User: What chemical problem does a binder face at this site on the CENP-V/GFA domain-containing protein from Roseobacteraceae?

Advisor: It must cover a largely greasy surface of helix and loop while accommodating the polar groups scattered across it. Every structure and outcome here is a computed prediction, not an assay measurement.

User: The target sequence is: MSDTCKLSCTCGQMQWHIKAGADGRHLICYCPDCQTGTRHLGKQDSYLTDGGTQIFQTTPDNFVIDQGAEHLGLMRLGPKGLFRWYATCCDTPIANTLPSPTLPFVGAVLPAGTDHFGRATCHANTDSATKKIRQRGVPGAVYSLFWRAAKALISGKDKLRPFFNPDKTPVVAPKVLTLEERNSARP

The starting minibinder, 67 residues long, is: DEFFFSKKELLFFAKLFASQFLDEDELKKLMKYAKKLSKKELFYFMVRLFQKFMSGDFDEFLKFFKQ

Structure prediction before any mutation:
């Protein structure tokens, strides 16, 4: 895959892309937390398929916000959860990161039916899918993310932008969902 | 199934990953346990940690390391 993957929020104000030739893996995660996050934003119809979230797992140097960065928001489902980035203008999911940039990691969230990166090579947490789907490819996906992170670290690739400041704090303060909000969105 | 990472490299990544979610004392306990694992055991331990974090039951998995 060599072409740039251009992405936009629902209202068009925020635009970002994944660089051409980005090293990454296309996976689908069915876990309850990914479903809850998308449902909280009201985007389940366009971002979930059978409870699964399309993700291109890559490193931050491959992820570029092109316009509308002032609309970037950050939420967590709980105080210890993943950083879940979204467009605040229209509540569009964008990406998931770890809470710290010390391990380069970006899960770029893709709309349902995205075929830019070919077929997903990993289906994770499928016990939570809305139909019978076999879990596969998880060890390979985990291995590849650590290998990719190692290559990014050795090569000195930017692990901060666009999500983290030089002091390693997030560029936007996270909003942690209340228990009521989380439970209301649970699948 | 064969890993290109050394055990030292796997421990480095385990520490970077777990430090996202564990305080200093919890991390020390986890790393002491991880150092005793074979390379293959350590990789599958890391796979399980990653999945538990994604599924939201990470705290229950780590109860053994909070004492």
């Amino acid at each position: 895959m060599s072409d740039t993957c251009k992405l936009s929020c629902t209202c068009g104000q925020m635009q970002w892309h994944i660089k051409a030739g980005a090293d990454g893996r296309h996976l689908i995660c069915y876990c309850p937390d990914c479903q809850t996050g998308t449902r909280h934003l009201g985007k389940q119809d366009s971002y979930l398929t059978d409870g699964g979230t399309q993700i291109f797992q890559t490193t931050p140097d491959n992820f570029v916000i092109d316009q509308g960065a002032e609309h970037l928001g950050l939420m967590r489902l709980g105080p210890k959860g993943l950083f879940r980035w979204y467009a605040t203008c229209c509540d569009t999911p964008i990406a998931n990161t770890l809470p710290s940039p010390t391990l380069p990691f970006v899960g770029a969230v893709l709309p349902a039916g995205t075929d830019h990166f070919g077929r997903a090579t990993c289906h994770a947490n499928t016990d939570s899918a809305t139909k019978k789907i076999r879990q596969r490819g998880v060890p390979g996906a985990v291995y590849s993310l650590f290998w990719r992170a190692a290559k990014a670290l050795i090569s000195g690739k930017d692990k901060l932008r666009p999500f983290f400041n030089p002091d390693k704090t997030p560029v936007v303060a996270p909003k942690v969902l209340t228990l009521e909000e989380r439970n209301s969105a649970r699948p | 199934d064969e890993f290109f990472f050394s055990k030292k490299e796997l421990l480095f990544f385990a520490k970077l990953f777990a430090s996202q979610f564990l305080d200093e004392d919890e991390l020390k306990k986890l790393m002491k346990y991880a150092k005793k694992l074979s390379k293959k055991e350590l990789f599958y331990f890391m796979v399980r940690l990653f999945q538990k974090f994604m599924s939201g039951d990470f705290d229950e998995f780590l109860k053994f390391f909070k004492q």

How do they meet?

Advisor: The binder's opening loop lies against target Tyr143. Its first helix covers the target loop from Leu98 to Leu103, and its third helix meets the target helix carrying Val142 and Phe146. Each round edits the running best, initially this starting design.

User: Which direction does predicted binding move with F21T/F53H?

Advisor: Sharply downward. Binder Phe21, in the first helix, covers target Leu98 and Pro99, whereas threonine only grazes Lys80. In the third helix, Phe53 rests on target Leu82, which histidine merely brushes. Binder Gln20 also loses its hydrogen bond to target Thr102. Both edits put polar groups on greasy patches, a plausible reason for the drop.

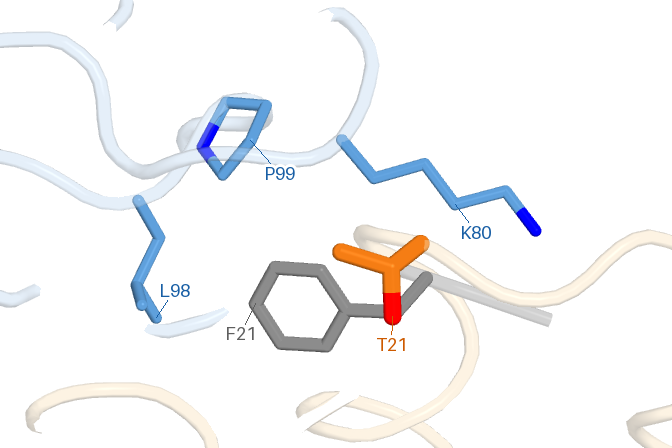
F21T near target Lys80, Leu98 and Pro99, with the old side chain gray, the new one orange and target residues blue. Throughout, dashed lines are the polar contacts of just the one model drawn; the text follows the consensus of the predictions, so the two can differ.

User: How is F4Y/F21L predicted to fare against the running best?

Advisor: It fares worse. In the opening loop, Tyr4 loses the backbone hydrogen bond and close packing that Phe4 has with target Tyr143. Leu21, like threonine, leaves target Leu98 and Pro99. Greasiness alone may not suffice at 21, though either edit could be responsible.

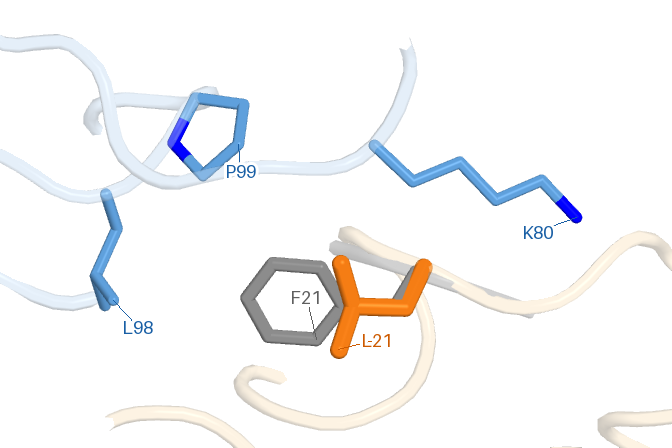
F21L with target Lys80, Leu98 and Pro99.

User: Does Q20L/Q51K make the modelled binder stickier?

Advisor: No, far less sticky. Binder Gln20, in the first helix, hydrogen-bonds to target Thr102 and the Ser100 backbone, while Gln51, in the third, bonds to target Gln135. The variant cannot be placed reliably, so its contacts are unknown. Leucine's side chain cannot hydrogen-bond and lysine adds a charge, and either might hurt.

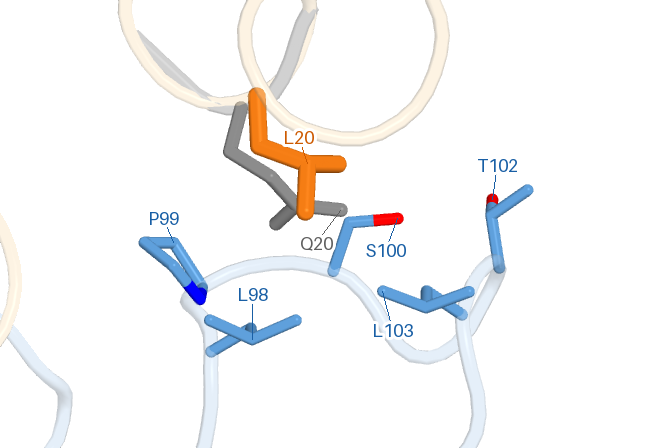
Q20L with target Leu98, Pro99, Ser100, Thr102 and Leu103.

User: Which way does the prediction move with Q20M/F50Y?

Advisor: Downward. Met20 lies against the target loop but forms none of glutamine's hydrogen bonds. In the third helix, Tyr50 gains a bond to target Gln57 and keeps Val142 and Leu145, but loses Phe105. The new bond apparently fails to offset the losses.

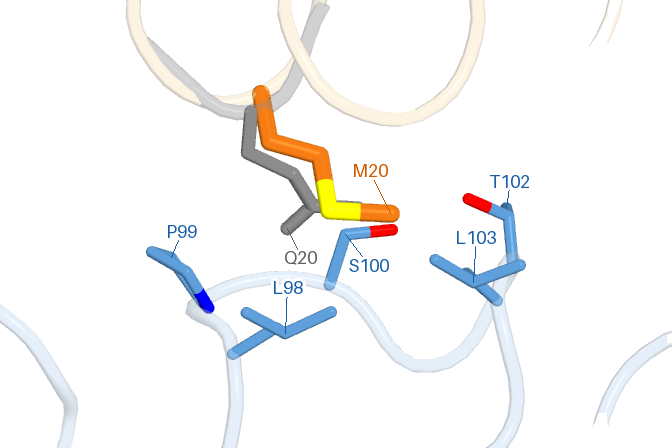
Q20M beside the target loop from Leu98 to Leu103.

User: How does Q20L/F43Y compare in the predictions?

Advisor: It fares far worse. Leu20 retains only target Leu98. Tyr43, in the third helix, bonds to the backbone of target Pro139 but leaves Tyr143. Binder Phe13 and Phe17 lose contacts too. Every nonpolar replacement at 20 so far accompanies a decline, suggesting its hydrogen bonding matters, although each comes with another edit.

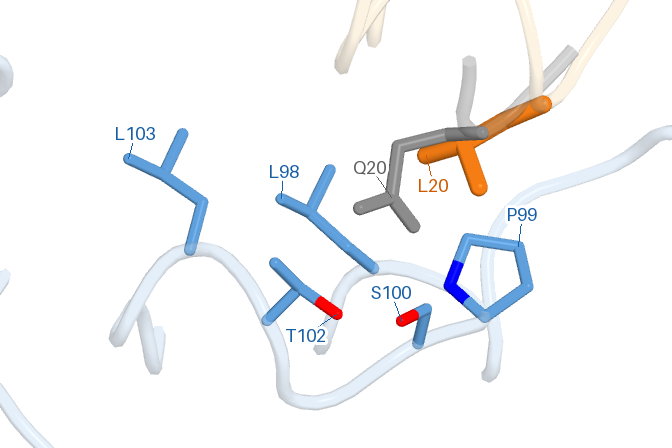
Q20L alongside target Leu98, Pro99, Ser100, Thr102 and Leu103.

User: Is F13L expected to make the binder stickier?

Advisor: Yes, stickier, and it becomes the running best. Phe13, in the first helix, touches target Leu103, Phe146 and Ala150; leucine keeps only Phe146. This lone edit earns the credit, but the contacts do not explain the gain. Perhaps a smaller side chain lets the helix settle more comfortably.

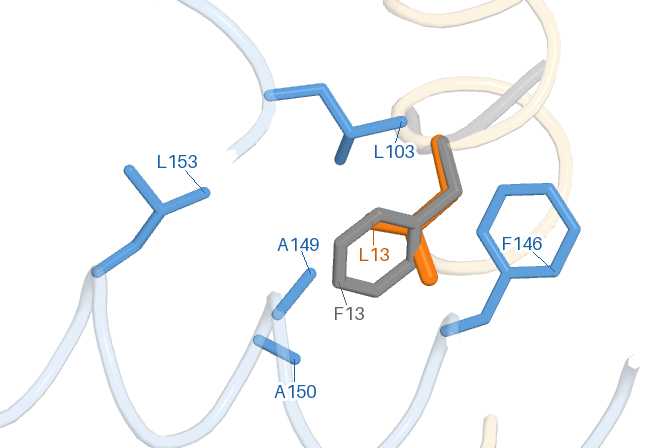
F13L with target Leu103, Phe146, Ala149, Ala150 and Leu153.

User: Where does Q20N/S55A take predicted binding?

Advisor: Upward, and both edits carry forward. The shorter Asn20 keeps the packing on the target loop and the bond to the Ser100 backbone, giving up Thr102. Ala55, in the third helix, skims target Cys31 and Asp33 much as serine does. Binder Gln51 gains a bond to target Asn125 while leaving Val138. A compact amide seems to suit the loop, but neither edit is isolated.

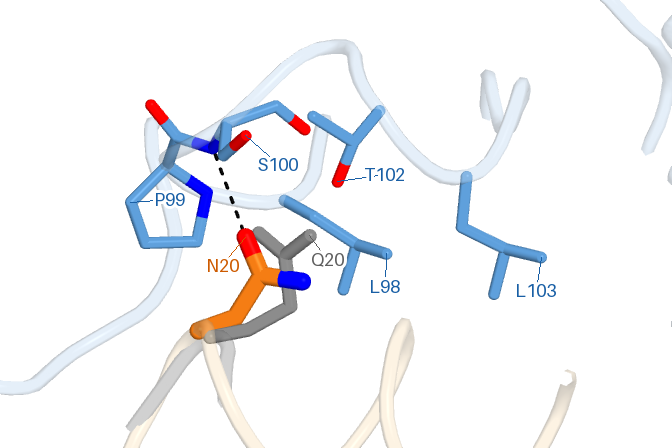
Q20N with target Leu98, Pro99, Ser100, Thr102 and Leu103.

User: How is F4L/F17W expected to fare?

Advisor: It fares worse. Leu4 preserves the backbone bond to target Tyr143 and the contact with Trp147. Trp17, in the first helix, meets the same target residues as phenylalanine: Leu98, Leu103 and Phe146. The contacts offer no explanation, though the larger ring may fit less well.

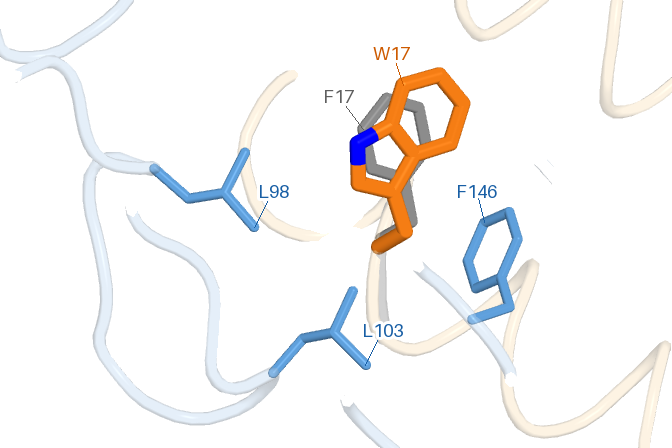
F17W among target Leu98, Leu103 and Phe146.

User: Does F3L/F17L make it stickier in the model?

Advisor: No, less sticky. Leu3, in the opening loop, still touches target Tyr143, and Leu17 keeps phenylalanine's partners, while binder Gln51 trades its bond to target Asn125 for contact with Val138. With both larger and smaller replacements accompanying declines, phenylalanine may be the best fit at 17.

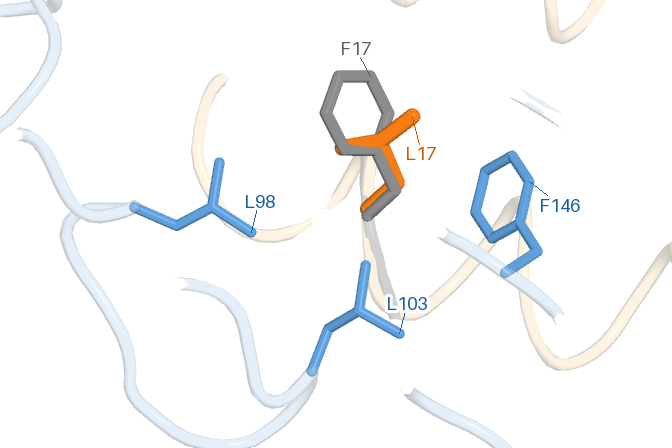
F17L among target Leu98, Leu103 and Phe146.

User: Which direction does computed binding move with F3H/M46S?

Advisor: Nowhere; it stays about flat, so neither edit is kept. His3 takes over binder Phe4's backbone bond to target Tyr143 and its contact with Trp147, suggesting the loop can shift. Ser46, in the third helix, touches target Phe146 as methionine does.

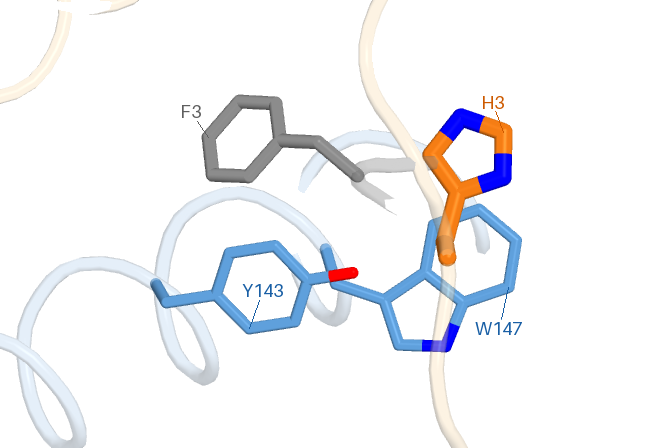
F3H with target Tyr143 and Trp147, the old binder overlaid on the new pose.

User: How does N20H/F50K fare in the predictions?

Advisor: It fares worse. His20 hydrogen-bonds to target Ser100 and Thr102, though no longer to the backbone. Lys50 keeps target Val142 but loses Phe105 and Leu145, and binder Phe21 leaves target Pro99. A charge on this greasy patch is probably costly, but histidine may contribute.

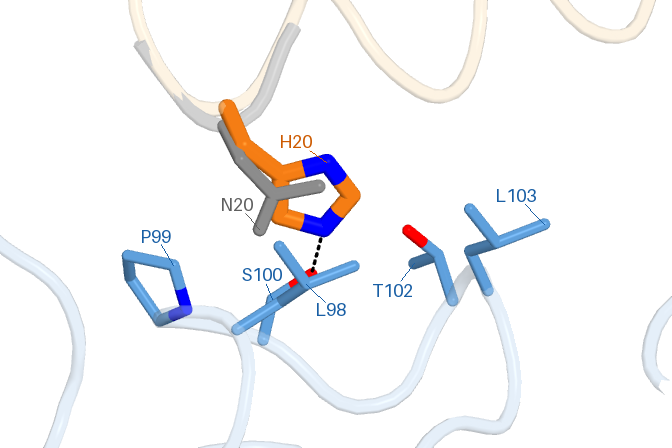
N20H with target Leu98, Pro99, Ser100, Thr102 and Leu103.

User: Is F4L/F12Y predicted to be stickier?

Advisor: No, about equally sticky, and the running best stands. Leu4 keeps target Trp147 but drops the backbone bond to Tyr143. Position 12, in the first helix, has no lasting target contact with either ring. Leucine seems tolerated at 4, which points to F17W in the earlier decline.

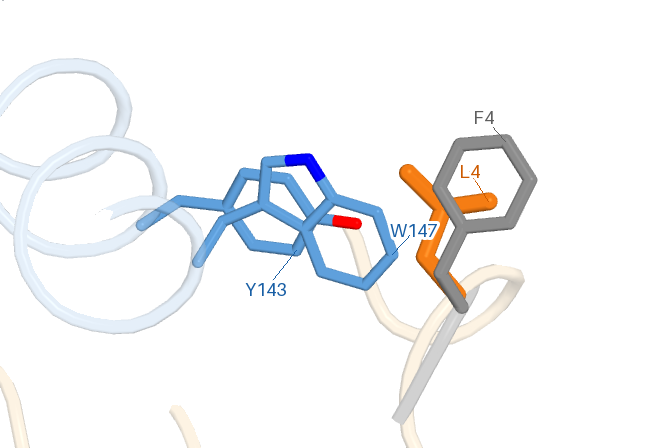
F4L with target Tyr143 and Trp147.

User: Which way does predicted binding move with M46S/F50V?

Advisor: Upward, making this the running best. Ser46 stays against target Phe146. Val50 keeps target Val142 and exchanges Phe105 and Leu145 for Phe146. Binder Leu10 now reaches target Phe146 as Phe17 leaves it, Val47 reaches Val138, and Asn20 adds a bond to Ser100. Smaller side chains may let the helices nestle closer. M46S brings no gain alongside F3H, hinting at valine or the combination.

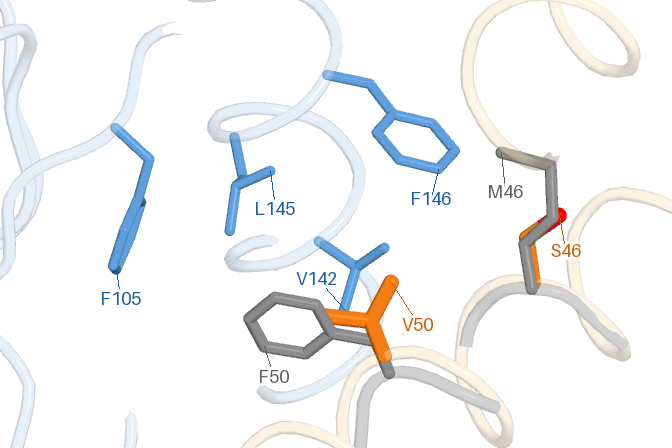
F50V and M46S with target Phe105, Val142, Leu145 and Phe146.

User: How is A55Y predicted to compare?

Advisor: It fares worse. Ala55 rests on target Cys31; tyrosine reaches Cys29 and bonds to Gln57 and, through backbone, Asn125. However, binder Val47 and Gln51 leave target Val138, and Asn20 loses a bond to Ser100. The bulky ring probably displaces the binder, costing more than its new bonds return.

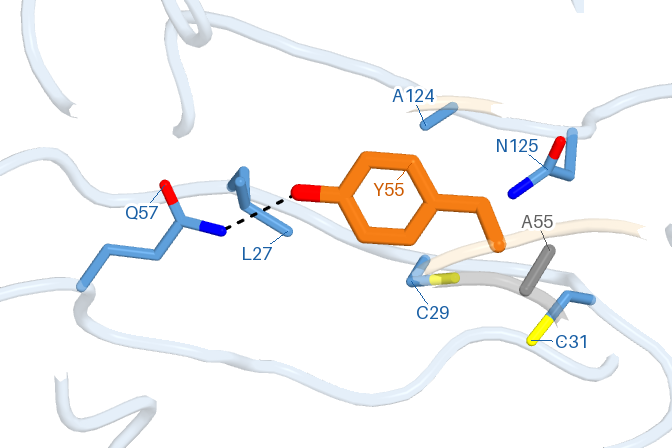
A55Y with target Leu27, Cys29, Cys31, Gln57, Ala124 and Asn125.

User: Does D1Q/A14L make the modelled binder stickier?

Advisor: No, about equally sticky, so neither is kept. The binder's first residue stays clear of the target either way, and position 14, in the first helix, only grazes target Phe146 as alanine or leucine.

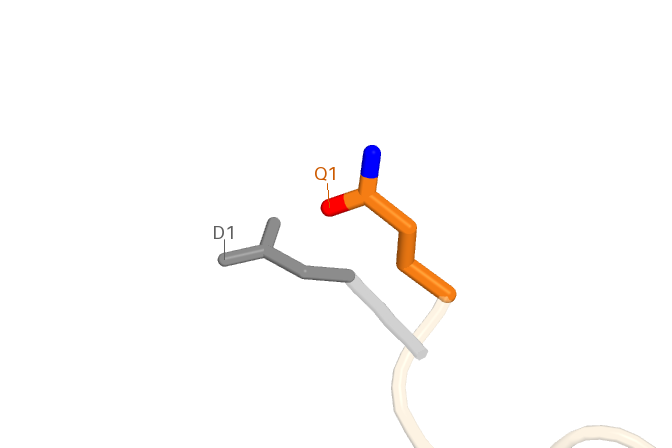
D1Q, with no target residue near enough to draw.

User: Which design is best overall?

Advisor: The one carrying F13L/Q20N/M46S/F50V/S55A. It is predicted to bind far better than the start, with a confidently modelled interface.

Its sequence is: DEFFFSKKELLFLAKLFASNFLDEDELKKLMKYAKKLSKKELFYFSVRLVQKFMAGDFDEFLKFFKQ

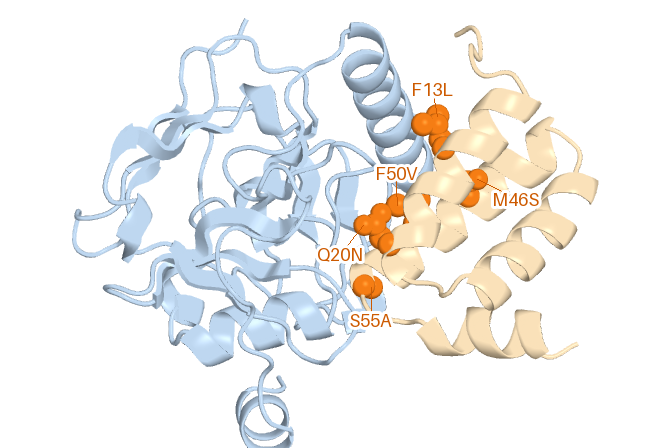
The final complex, with the target pale blue, the binder pale orange and changed side chains as orange spheres.

User: What does this target want from a binder?

Advisor: The predictions favor a greasy face of well-sized side chains with hydrogen bonds at its edges. Binder Phe17 and Phe21 cover target Leu98 and its neighbours, while Phe5 and Phe43 meet target Tyr143. Around target Val142 and Phe146, compact residues do well: leucine at 13, and valine at 50 together with serine at 46. Amides at 20 and 51 supply bonds to target Ser100, Asn125 and Gln135, and position 55 prefers to stay small.

The predictions argue against nonpolar residues at 20, replacing the rings at 17 and 21, charge at 50, and tyrosine at 55. Only the lessons at 13 and 55 rest on single edits, so the others are less certain.